The target was a NIPSNAP family containing protein from Pseudomonadota.

Target sequence: MFSARWQIDAKFGHKQTVLELLKKWEREIGSQVGIADLQFQIMTGSIGAREATVESHHQVESLAQLEAFFAKIGKIDAHAKWGKEMEPFVVSGTSLWNIYRIVE

Starting nanobody sequence: AVQLQASGGGFVQPGGSLRLSCAASGFTLGFYASGWFRQAPGKEREFVSSIDPFFGITNYADSVKGRFTISRDNSKNTVYLQMNSLRAEDTATYYCAKIRGRGFTEENAYWGQGTQVTVSS

All structures and binding changes here were computed, not measured, with each outcome reflecting how a prediction model scored that variant's interface.

Round 1 tried I57S+T58S in the binder's CDR2, where I57 lay against target M86, E87 and V90, and T58 hydrogen-bonded to target E87. Predicted binding was essentially unchanged, and the starting design stayed the running best. S57 formed a hydrogen bond to target E87 while S58 nearly let go of it, so gain and loss may have cancelled.

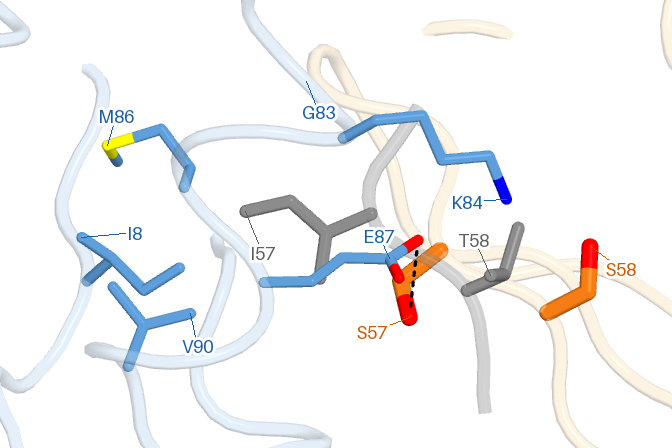
I57S+T58S near target M86, E87 and V90, with old side chains gray, new ones orange and target residues blue. Throughout, dashed lines are the polar contacts of just the one model drawn; only those that persist from model to model count as bonds in the text.

Round 2 made F31V+F55W. In CDR1, F31 touched target L66, E67 and F70; in CDR2, F55 sat among target W6, W25, H79 and W82. Predicted binding improved, making this the running best. V31 met target F70, W97 and I99, and W55 exchanged target W82 for L22. Valine may have suited that hydrophobic patch, though neither mutation was tested alone.

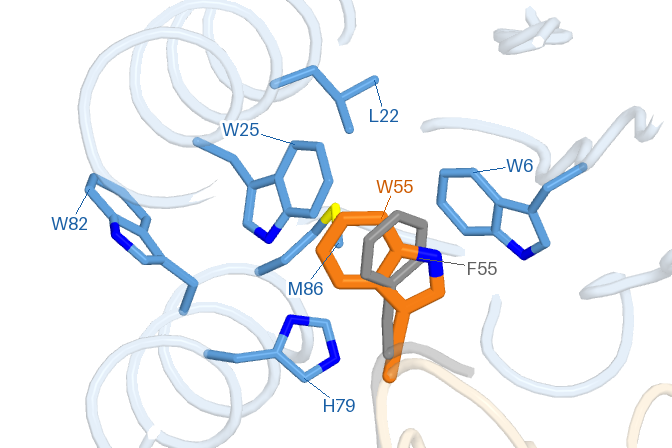
F55W among target W6, L22, W25, H79 and W82.

Round 3 introduced D52Q+T58H. D52 had hydrogen-bonded to target S95, and the T58 backbone to target E87 and S92. The variant was far inferior by the score. It could not be placed reliably on the target, leaving the cause open, but the longer glutamine may have disrupted the bond to S95.

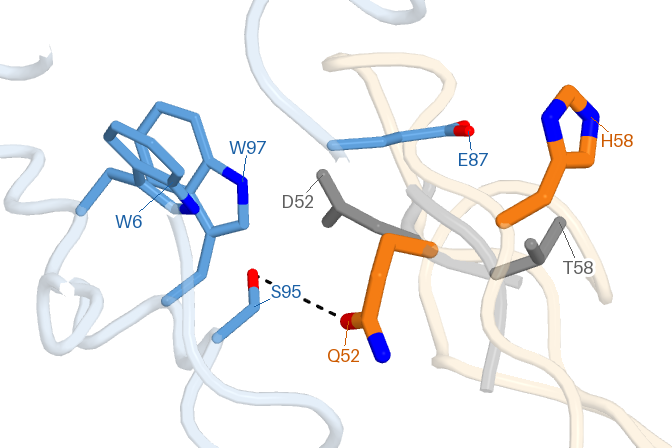
D52Q+T58H near target E87, S95 and W97.

In round 4, I57R+R102S replaced an isoleucine resting on target E87 and S92 and a CDR3 arginine that hydrogen-bonded to target Q7 and formed a salt bridge with D9. Predicted binding was sharply reduced. No dependable pose emerged; serine was probably too short to reach the arginine's partners.

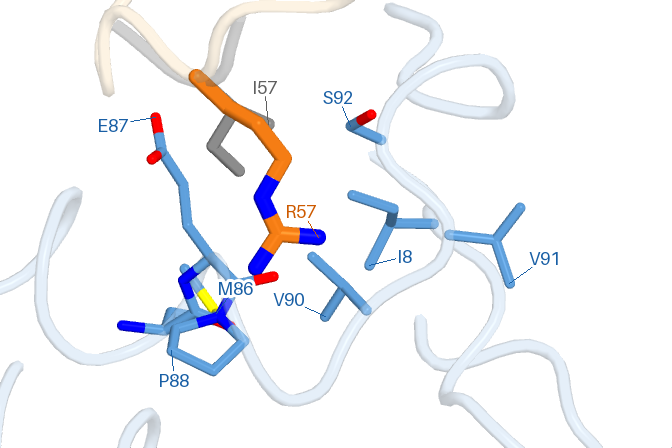
I57R, overlaid on the earlier design's pose, near target E87, V90 and S92.

Round 5 tested V31F+I57S, changing the residues against target F70, W97 and I99 and against target E87 and S92, respectively. The pair was expected to hurt badly, and its binding mode was uncertain. Both new residues had been tolerated alongside F55, so perhaps one was incompatible with the bulkier W55.

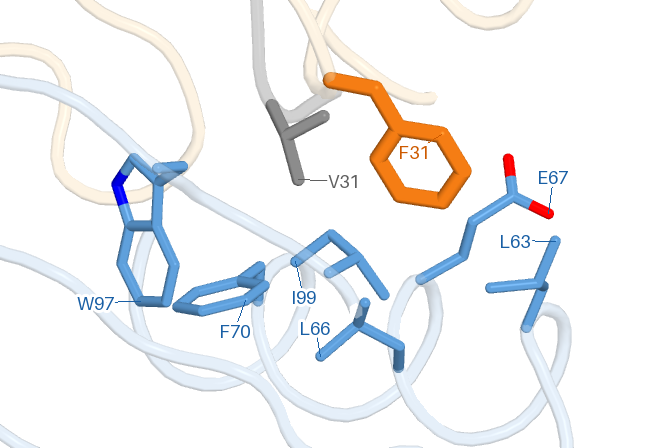
V31F near target L66, F70, W97 and I99.

Round 6 brought F54M+N59T. F54 nestled among target W25, F69, F70, I73, H79 and W97, whereas N59 only grazed target S92 and G93. Predicted binding fell steeply. The model gave no trustworthy placement, but a flexible methionine plausibly filled this aromatic pocket less well than a flat ring.

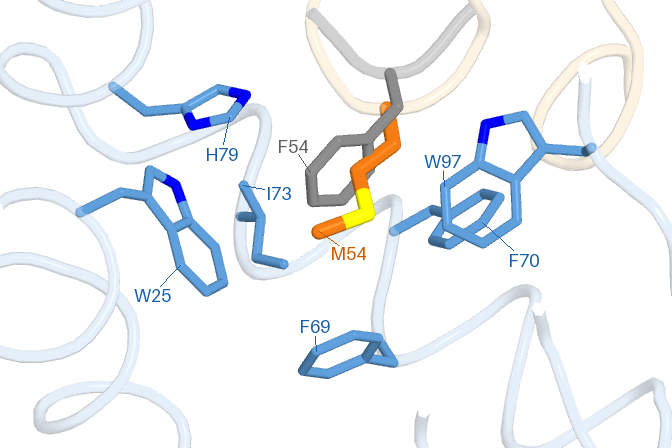
F54M among target W25, F69, F70, H79 and W97.

Round 7 applied V31L+W55F to the valine on target F70, W97 and I99 and the tryptophan on target W6, L22, W25 and H79. The result was inferior by the score. Both replacements kept those partners and F55 added target W82, so these contacts did not explain the decline.

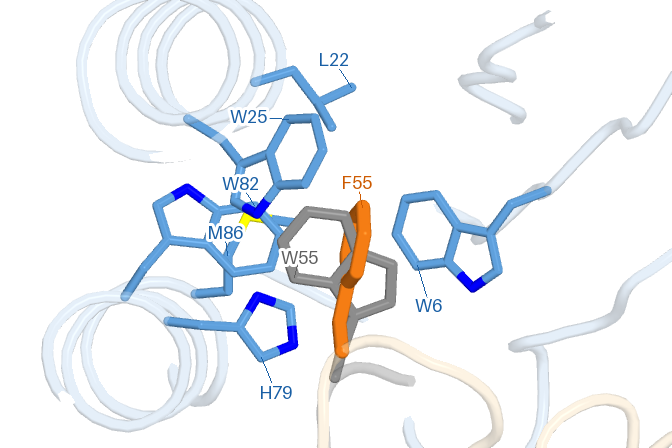
W55F among target W6, L22, W25, H79 and W82.

Round 8 combined V31W+N59Q, again changing the valine on the target's F70, W97 and I99 patch, along with the asparagine skimming target S92 and G93. Predicted binding was reduced. Q59 hydrogen-bonded to the target G93 backbone, but W31 lay on target L63, L66 and E67 instead, and binder F54 lost target W25, F69 and I73. The large ring may have pulled F54 partly out of its pocket.

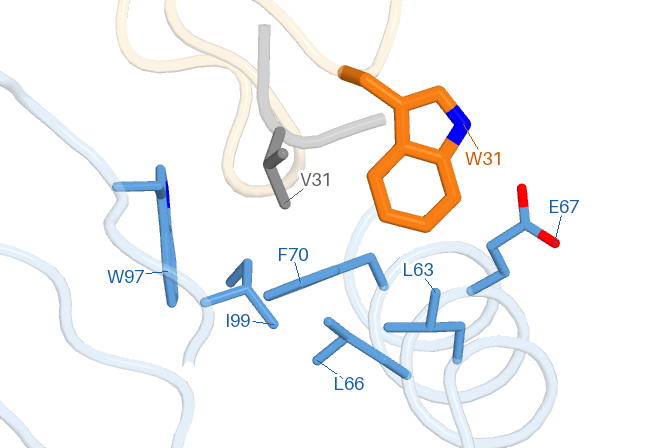
V31W near target L63, L66, E67 and F70.

Round 9 made D52G+N59F, where D52 bonded to target S95 and N59 lightly brushed target S92 and G93. By the score, this variant was greatly inferior. Its pose was unresolved, though glycine would have removed the side-chain hydrogen bond and might have loosened CDR2.

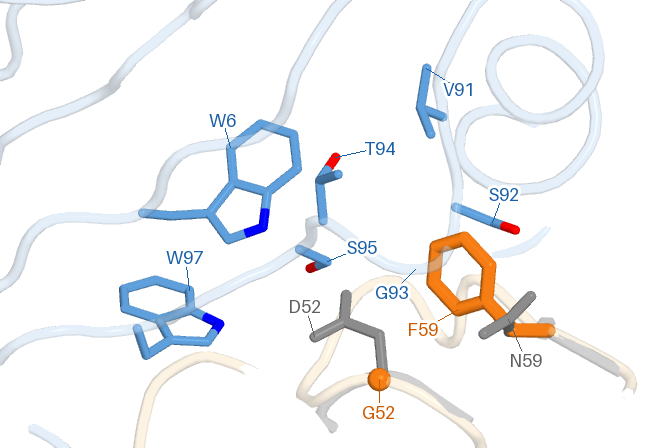
D52G+N59F, overlaid on the earlier design's pose, near target S92, G93 and S95.

Round 10 tried W55M+I57E+R102Y. W55 had contacted target W6, L22, W25 and H79; I57, target E87 and S92; and R102, target Q7 and D9. The combination was superior by the score and became the running best. In a shifted pose, M55 reached target W6, I8, W82, M86, E87 and V90. E57 hydrogen-bonded to target S92 despite the like charge of nearby E87, while Y102 kept the bond to target Q7 and leaned on T94 and L96. Binder T28 also regained a hydrogen bond to target E67. Together, these gains may have outweighed the lost salt bridge.

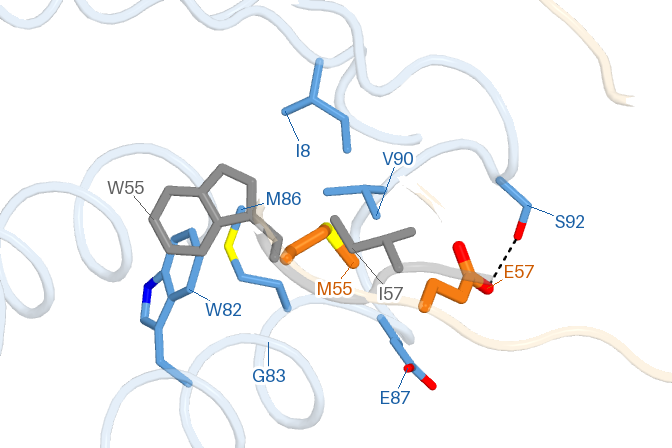
W55M+I57E near target I8, W82, M86, E87 and S92.

Round 11 tested M55V+G103Y. M55 spanned the target surface from W6 and I8 to W82 and V90, while G103 scarcely met target G93. Predicted binding was reduced. V55 touched only target W6 and G83, and Y103 gained nothing, suggesting that valine left the site underfilled.

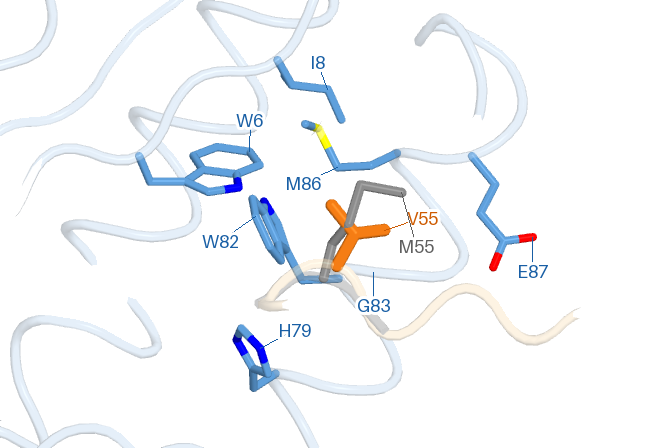
M55V near target W6, I8, W82 and G83.

In round 12, F54I+M55L altered that same methionine and the ring surrounded by target W6, W25, F69, H79, W82 and W97. These mutations were expected to hurt severely. No reliable complex was obtained, but the parallel with round 6 suggested a need for the ring at position 54.

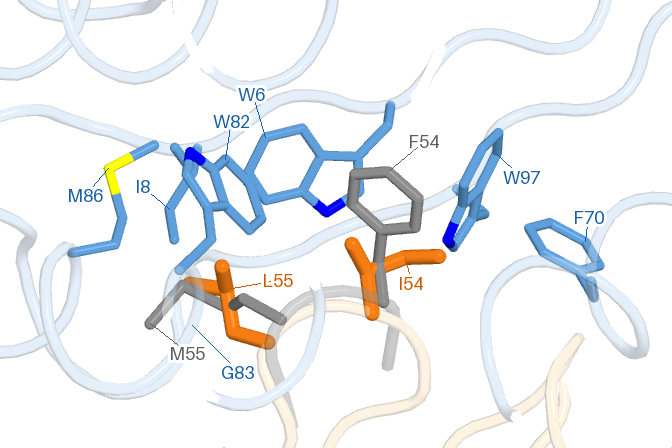
F54I+M55L near target W6, I8, W82 and W97.

Round 13 introduced G30F+M55Y. G30 sat at the fringe of target F70 and W97, and M55 on the patch including target W6, W82 and M86. Predicted binding was about unchanged, so the running best stood. F30 hardly engaged, while Y55 covered much the same surface as methionine, which probably made it a comparable substitute.

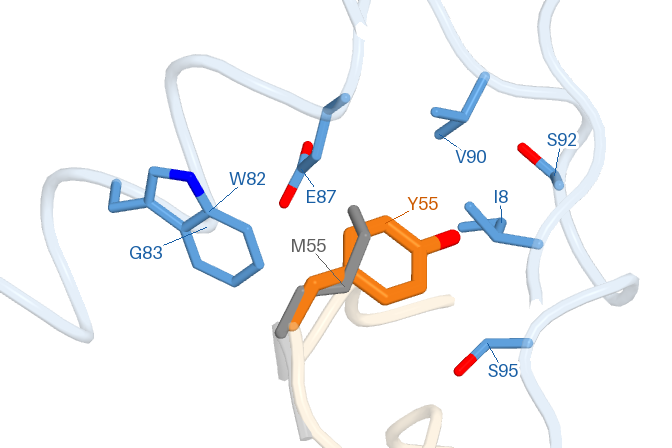
M55Y near target I8, W82, E87, V90 and S95.

Round 14 made T28R+P53Y. T28 hydrogen-bonded to target E67 and touched F70; P53 rested on target S95 and W97, its backbone bonding to S95. Predicted binding was greatly reduced. R28 touched target E67 without the hydrogen bond, Y53 lay on target F70 instead, and binder M55 lost target W82 and M86. Tyrosine may have been too large for proline's place against the target strand.

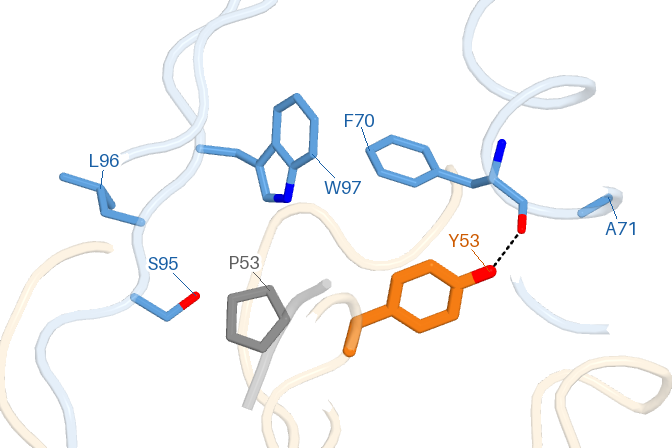
P53Y near target F70, S95 and W97.

Round 15 tried D52I+Y102W. D52 by then only skirted target G93 and S95, while Y102 bonded to target Q7 and lay on T94 and L96. The variant proved far inferior by the score and had no credible pose. Every replacement of D52 had accompanied a large drop, hinting at a role in shaping the loop, although none was made alone.

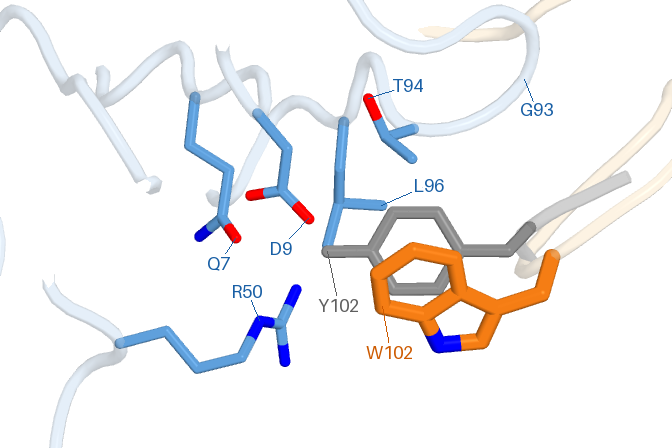
Y102W near target Q7, D9, T94 and L96.

Round 16 tested M55I+Y102R, with M55 on target W6, I8, W82, M86, E87 and V90, and Y102 on target Q7, T94 and L96. Predicted binding improved, giving a new running best. I55 contacted just target W6 and W82. R102 kept the bond to target Q7 and restored the salt bridge with D9, despite target R50 nearby, and binder G103 formed a backbone hydrogen bond with target G93. These polar gains may have more than offset the narrower packing.

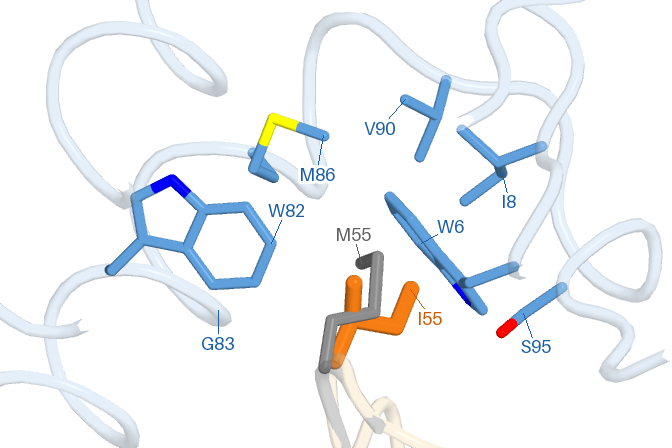
M55I near target W6, I8, W82 and M86.

The round 16 design was the best overall. It carried F31V+F55I+I57E relative to the start and was far superior to it by the score, with a moderately confident predicted interface.

Final sequence: AVQLQASGGGFVQPGGSLRLSCAASGFTLGVYASGWFRQAPGKEREFVSSIDPFIGETNYADSVKGRFTISRDNSKNTVYLQMNSLRAEDTATYYCAKIRGRGFTEENAYWGQGTQVTVSS

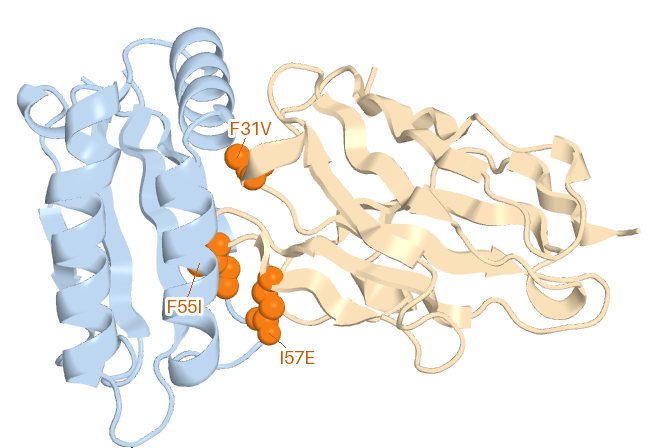
The final complex, with the target pale blue, the binder pale orange and side chains differing from the start as orange spheres.

For this target, the predictions favored a hydrophobic core edged with polar contacts, although mutations always came in groups and individual roles remained inferences. The core placed an aromatic F54 among target W6, W25, F69, H79, W82 and W97, a compact V31 on target F70, W97 and I99, and P53 against target S95 and W97. Position 55 accepted several hydrophobic side chains beside target W6, depending on the accompanying mutations. Around the edge, the favored design hydrogen-bonded T28 to target E67, E57 to target S92 and the G103 backbone to target G93, while the long, positive R102 reached target Q7 and D9. The predictions disfavored variants that replaced binder D52, P53 or F54, enlarged V31, or put serine or tryptophan at position 102.